Designing a nanobody against an FHA domain-containing protein

The target is an FHA domain-containing protein from Alphaproteobacteria.

Target sequence: MGLSRIVLRLARNPGYPQGDDRRGYVIVAPLGHDGKIDVEQWRRHRELCTVIRFDPDPDMRADGVLTHRGSHWRFHYDEAHEGPDEGGYHLQDHVFRPGEYVTINDHGVTSLTFIVSEVTRYRPPPT

Starting nanobody, numbered sequentially along the chain: QVQLVESGGGLVQPGGSLRLSCAASGFTFSISSMTWVRQAPGKGPEWIATIFTADFILYDDSTKGRFTISRDNAKNTLYLQMTSLKPEDTALYYCAKAYRRGGRVIILNPKYRGPGTQVTVSS

Modelled complex:
């Protein structure tokens, strides 16, 4: 089983003319040889495929799981299912290699672009 | 249901050290993010640190370098190692499982935090 730890950091965007390395995501997901998330491997290891949103403001931080719906990847942070999932992006359009750019859409509010800063192999702790 | 119980607080002199523990049950600890928060009398809650999954940790700037968050997944226990304690660190310290509502973390919801352990730093 090959899980990767992917770190995304906020790139240049409106309101962030220099980006912001203190804002971003840490994603644990299985990557194929093409650097895209492997849907079959994700399905087999769903509970291990986590997502973290990090931010200098503690109220903007979140953790949850990576979900797949209608050919889109989403971040699901609400274990009580009380709010909408964040983000939507196509698997085909996003390669997770250092230096690549990833766009995350927050339910039609705005799209923000992140840069992949790190991709490393990940061994999850035993459950 | 989530159950969290903090321990290890007490009275300590300035410059001293304490290690807080948080025993967790009612959820899968090893894949959950865990947070330490403190609250002094008459003040709002103050976030200290979060230990996420995937070996990722964040600290508040005011305690960075003095406080270390850690976890033992085999024991379902969260820790906060505090050093170089100051009178300003006097507070009730809570551990919390992150809980989101509408994209926000609700860090003082009693359903997702323990009753707290008192730390008093005084001469």
């Amino acid at each position: 089983m090959g899980l990767s730890r992917i770190v995304l950091r906020l790139a240049r965007n409106p309101g962030y003319p220099q980006g912001d390395d203190r804002r971003g995501y840490v994603i644990v997901a299985p990557l194929g040889h093409d650097g895209k998330i492997d849907v079959e491997q994700w399905r087999r290891h769903r509970e291990l495929c986590t997502v973290i949103r990090f931010d200098p403001d503690p109220d903007m931080r979140a953790d949850g799981v990576l979900t797949h719906r209608g050919s889109h990847w989403r971040f699901h942070y609400d274990e009580a299912h009380e709010g909408p999932d964040e983000g939507g992006y196509h698997l085909q359009d996003h390669v997770f290699r250092p230096g690549e750019y990833v766009t995350i859409n927050d339910h039609g509010v705005t799209s923000l672009t992140f840069i992949v800063s790190e991709v490393t192999r990940y061994r999850p702790p035993p459950t | 249901q989530v159950q969290l119980v903090e321990s290890g607080g007490g009275l300590v002199q300035p410059g001293g050290s304490l290690r807080l523990s948080c025993a967790a049950s009612g959820f899968t600890f090893s894949i959950s993010s865990m947070t330490w928060v403190r609250q002094a009398p008459g003040k709002g809650p103050e976030w200290i640190a979060t230990i996420f999954t995937a070996d990722f940790i964040l600290y508040d700037d005011s305690t960075k370098g003095r406080f270390t968050i850690s976890r033992d997944n085999a024991k379902n226990t969260l820790y906060l190692q505090m050093t170089s304690l100051k009178p300003e660190d006097t507070a009730l310290y809570y551990c919390a499982k992150a809980y989101r509502r509408g994209g926000r973390v609700i860090i003082l919801n009693p359903k997702y935090r323990g009753p707290g352990t008192q730390v008093t730093v005084s001469s």

Nothing here has been assayed; all structures and effects on binding are a model's predictions.

1. Phe52Tyr/Ile107Leu is predicted to boost binding. The starting nanobody has no dependable placement on the target, but this variant docks with Tyr52, in CDR2, against target Ile52 and Asp63. Leu107, in CDR3, makes no lasting contact, though either swap could be responsible. Both carry forward as the running best.

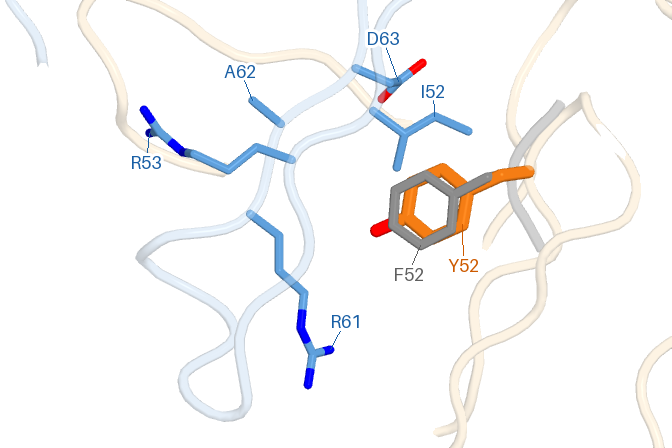
Phe52Tyr, with the old side chain in gray, the new one in orange, and target residues including Ile52 and Asp63 in blue. Throughout, dashed lines are the polar contacts of just the one model drawn; the text counts only contacts that most of the models share.

2. Ala54Asn/Gly102Val is predicted to bind far worse. In the running best, Ala54 of CDR2 rests against target Tyr122, and its backbone hydrogen bonds to target Arg5 and Tyr122; Gly102 of CDR3 has no regular partner. The variant cannot be placed reliably. Asparagine may suit the alanine's site poorly, or valine may restrict a loop that needs glycine's flexibility.

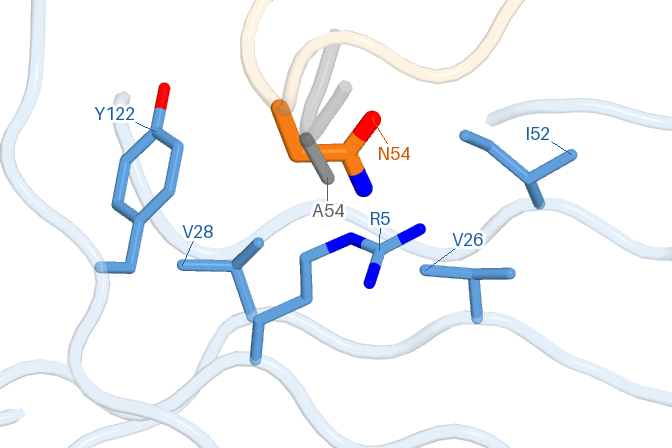
Ala54Asn beside target Arg5, Val26, Val28, Ile52 and Tyr122.

3. Ser30Phe/Ala54Tyr is expected to hurt greatly. Ser30, in CDR1, only brushes the target's tail, Pro125 to Thr127, whereas Ala54 is closely engaged. With both rings added, no convincing complex forms. Crowding at position 54 is a plausible cause, although Phe30 may contribute.

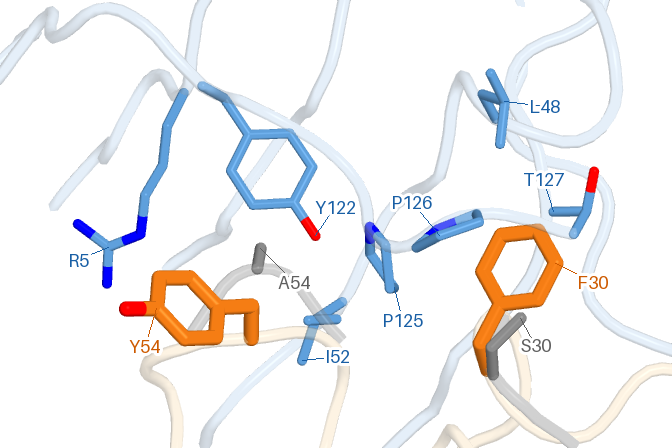
Ser30Phe/Ala54Tyr laid onto the earlier design's pose, near target Arg5, Tyr122 and Pro125 to Thr127.

4. Thr53Trp/Arg101Asn is predicted to diminish binding. Trp53, in CDR2, keeps threonine's hydrogen bond to target Thr50, lies against Thr50, Ile52 and Asp63, and bonds through its backbone to target Tyr122. However, binder Ala54 loses its own bond to Tyr122, and binder Phe56 leaves target Ile52. In CDR3, Asn101 gives up arginine's faint contact with the target loop around Glu82. The tryptophan may gain its contacts at its neighbors' expense.

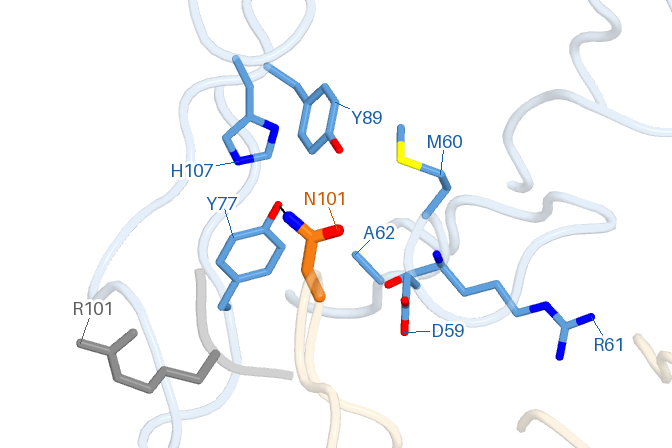
Arg101Asn, with the old binder laid onto the new pose, near target Asp59 to Ala62, Tyr77, Tyr89 and His107.

5. Ser30Arg/Ala98Phe is expected to be a much stronger binder. Arg30 replaces serine's glancing contacts with a salt bridge to target Glu47 and packing against Thr127. In CDR3, Ala98 scarcely reaches target Glu79, whereas Phe98 lies across target Arg61, Ala62 and Asp63. Binder Arg100 also gains a hydrogen bond to the backbone of target Asp59. The larger side chains probably span gaps that the small ones leave open, and both join the running best.

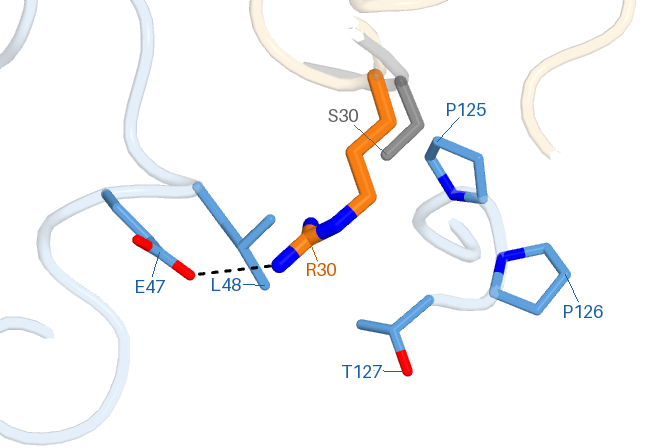
Ser30Arg with target Glu47, Leu48 and Pro125 to Thr127.

6. Tyr52Trp/Leu58Arg is predicted to diminish binding sharply. Before these CDR2 swaps, Tyr52 sits on target Ile52 and Leu58 on target Arg61; afterward, the nanobody finds no settled position. Arg58 would face another positive charge, and tryptophan may be too bulky, so either could disrupt the fit.

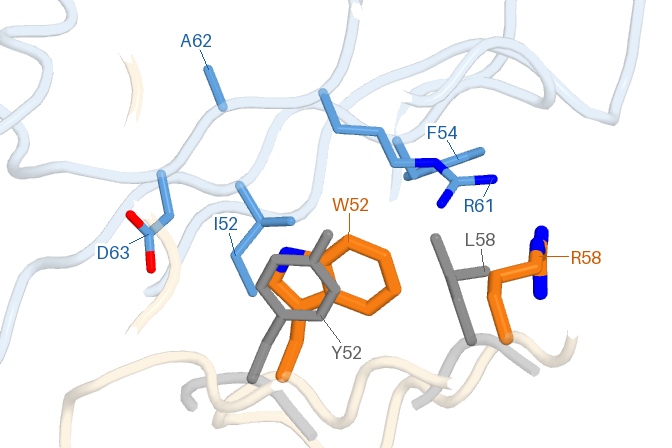
Tyr52Trp/Leu58Arg opposite target Ile52, Phe54 and Arg61 to Asp63.

7. Ile31Ser/Tyr52Phe is predicted to bind better. Phe52 still meets target Ile52, so the hydroxyl appears dispensable, while Ser31 in CDR1 drops isoleucine's marginal contact with target Glu47 and Leu48. The backbone of binder Asp55 gains a hydrogen bond to target Arg5. Meanwhile, binder Arg30 loses its salt bridge, Thr53 its bond to target Thr50, and Asn73 its packing against target Pro125. These contacts do not readily explain the gain. The variant becomes the running best.

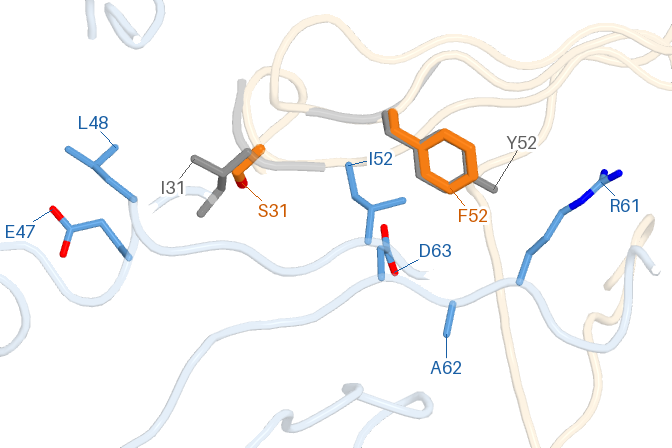
Ile31Ser/Tyr52Phe with target Glu47, Leu48, Ile52 and Arg61 to Asp63.

8. Arg30Gln/Ala54Leu is expected to be a far weaker binder. Gln30 trades packing against target Thr127 for a hydrogen bond to the backbone of Pro126. Leu54 reaches target Val26, Val28, Ile52 and Tyr122, but the binder's backbone at positions 54 and 55 no longer bonds to target Arg5. As in variants 2 and 3, a larger residue may displace this loop, even when its chemistry matches the hydrophobic surroundings.

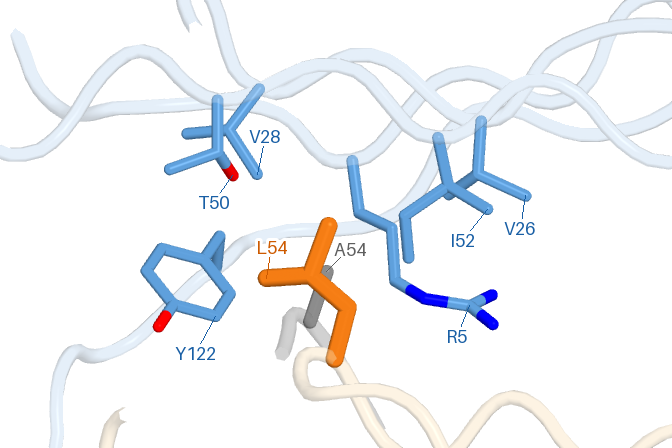
Ala54Leu among target Arg5, Val26, Val28, Ile52 and Tyr122.

9. Tyr99Phe/Gly103His is predicted to leave binding about the same. Within CDR3, position 99 loses a fleeting contact with target Ala80, and His103 settles against target Pro84 and His107, where glycine only grazed Asp59. These contacts seem to matter little, or to cancel. Variant 7 remains the running best.

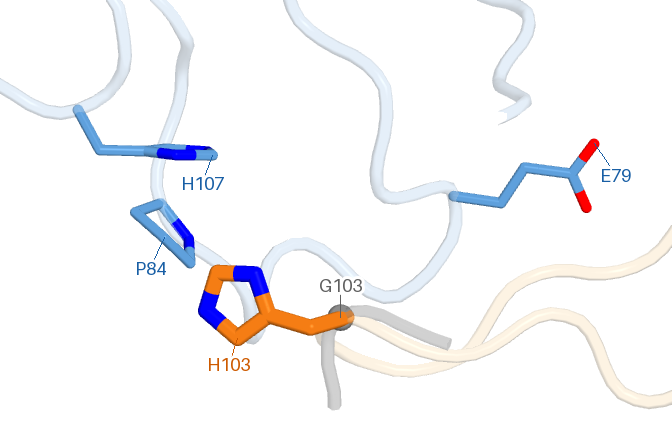
Gly103His near target Glu79, Pro84 and His107.

10. With Phe52Val/Tyr112Phe, the nanobody is predicted to bind much worse. It no longer docks reliably. Because Tyr112 in CDR3 has no stable target contact, the likelier cause is that valine cannot cover target Ile52 as the ring does. An indirect effect of Phe112 remains possible.

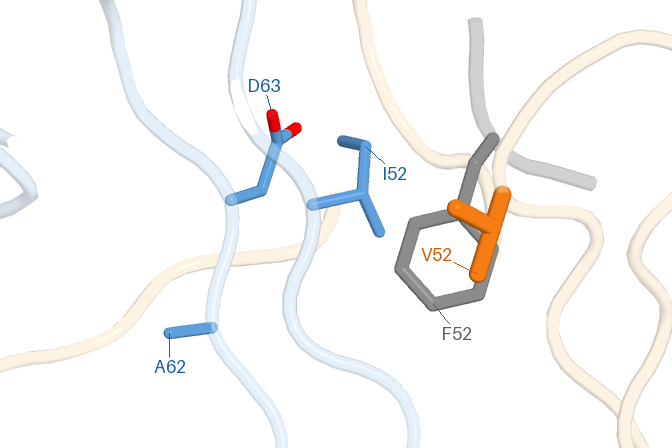
Phe52Val facing target Ile52, Ala62 and Asp63.

11. Phe56Asp/Val105Gln is expected to hurt severely. Phe56, in CDR2, covers a hydrophobic patch of target Val26, Ile52 and Phe54, and Val105, in CDR3, leans on target Asp59. No trustworthy arrangement emerges after the swaps. Burying a carboxylate against nonpolar side chains is costly, which may account for much of the loss.

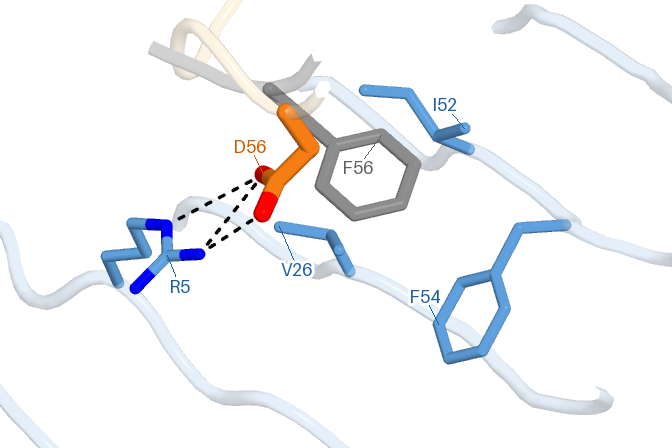
Phe56Asp with target Arg5, Val26, Ile52 and Phe54.

12. Arg30Ser/Phe98Asp is predicted to diminish binding greatly. Position 30 moves from target Thr127 to Pro125, and Asp98 forms a salt bridge with target Arg61 in place of the ring's broad packing. The nanobody shifts, gaining contacts with target Phe54, Pro56 and Arg61. In exchange, binder Ser33 loses its hydrogen bond to target Asp63, and Phe56 and Leu58 leave target Ile52 and Arg61. The charge pair apparently cannot replace what is lost.

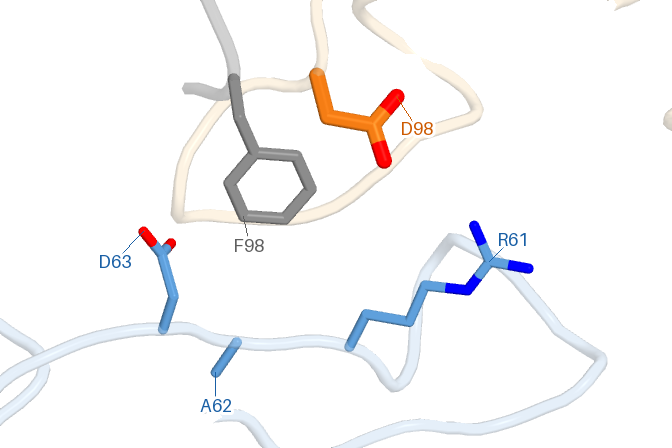
Phe98Asp beside target Arg61, Ala62 and Asp63.

13. Phe56Ile/Phe98Asp is expected to make a much weaker binder. Ile56 retains only target Phe54 from the hydrophobic patch, and Asp98 has no consistent partner. The nanobody again slides: its Thr50 and Phe52 gain contacts, while Ser33, Asp55 and Leu58 release target Asp63, Arg5 and Arg61. Both shifted variants lack Phe98, suggesting that this ring helps hold the interface in register.

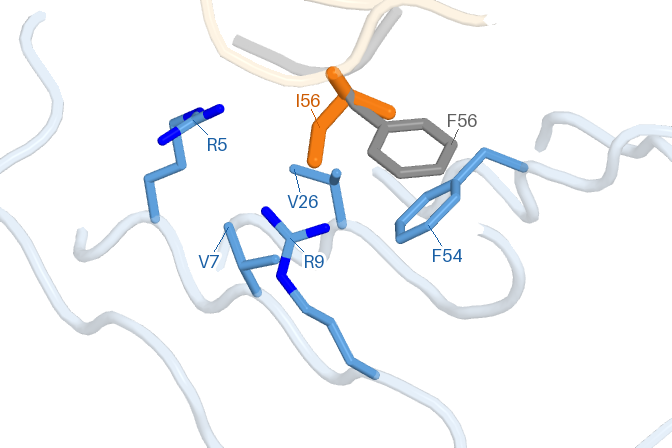
Phe56Ile, with the old binder laid onto the new pose, near target Arg5, Val7, Arg9, Val26 and Phe54.

14. Arg30Leu/Leu58Asp is predicted to bind far worse. Leu30 keeps the contact with target Thr127, Asp58 exchanges packing for a salt bridge with target Arg61, and binder Phe52 adds contact with target Asp63. The contacts alone do not explain the drop. Perhaps stripping water from aspartate costs more than the bridge repays, or Arg30's charge matters.

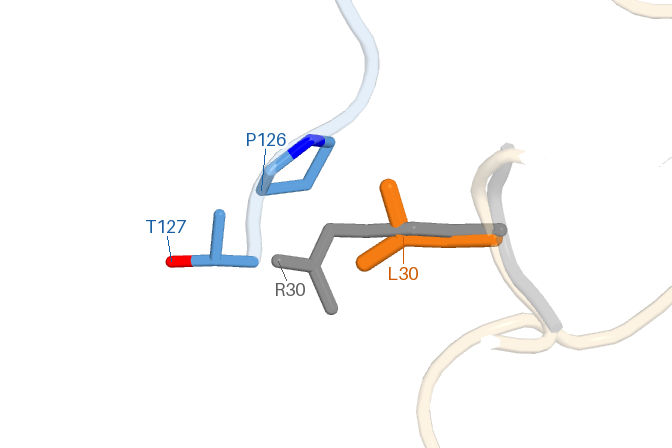
Arg30Leu next to target Pro126 and Thr127.

15. Asp55Arg/Gly102Tyr is expected to hurt substantially. Position 55, in CDR2, loses its backbone bond to target Arg5 and merely skims Arg123 and Pro125. Tyr102 reaches target Gly83, where glycine had no partner, and binder Arg104 and Val105 gain contacts with target Asp59 and Arg61. Repulsion between Arg55 and the target's nearby arginines may outweigh these additions.

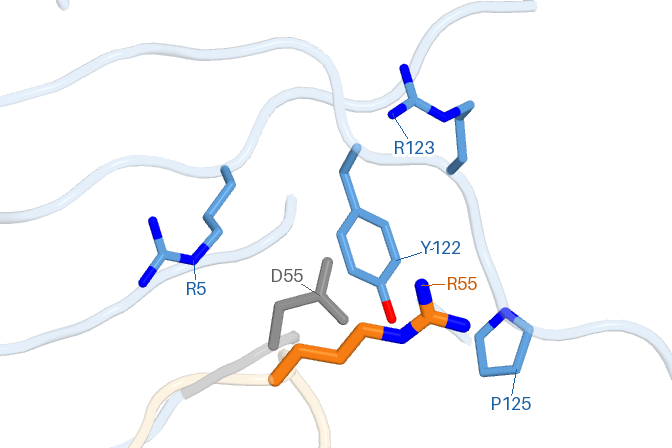
Asp55Arg near target Arg5, Tyr122, Arg123 and Pro125.

Variant 7 is the overall best and is predicted to bind far better than the start. It carries Ser30Arg/Ile31Ser/Ala98Phe/Ile107Leu, with position 52 restored to phenylalanine.

Final sequence: QVQLVESGGGLVQPGGSLRLSCAASGFTFRSSSMTWVRQAPGKGPEWIATIFTADFILYDDSTKGRFTISRDNAKNTLYLQMTSLKPEDTALYYCAKFYRRGGRVILLNPKYRGPGTQVTVSS

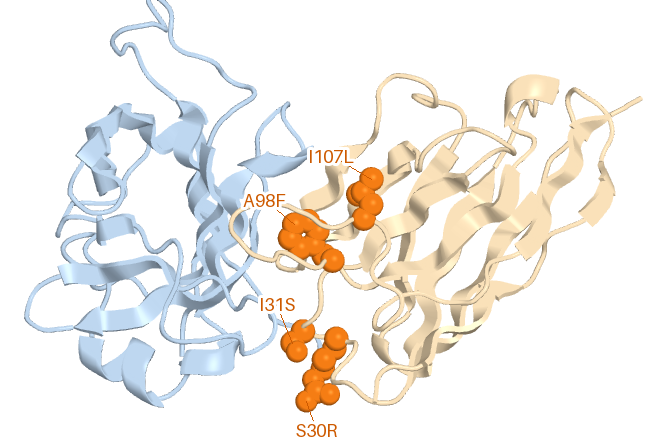
The final complex, with the target in pale blue, the binder in pale orange, and side chains that differ from the start as orange spheres.

The predictions favor an interface carried by nonpolar side chains in CDR2 and CDR3: Phe52 on target Ile52, Phe56 over target Val26, Ile52 and Phe54, and Phe98 across target Arg61 to Asp63. Leu58 and framework Trp47 add packing against target Arg61. A small Ala54 and an acidic Asp55 are favored where the binder's backbone bonds to target Arg5. Around this core, Ser33 hydrogen bonds to target Asp63, Arg100 bonds to the backbone of target Arg61, Arg101 pairs with target Glu82, and Arg30 rests on the target's tail.

The predictions disfavor enlarging binder position 54, removing the rings at 52, 56 or 98, placing either charge at 58, and putting arginine at 55. Because the swaps come in pairs, each preference is an inference. Taken together, they favor preserving the core packing and backbone bonds over adding a salt bridge or extra contacts at their expense.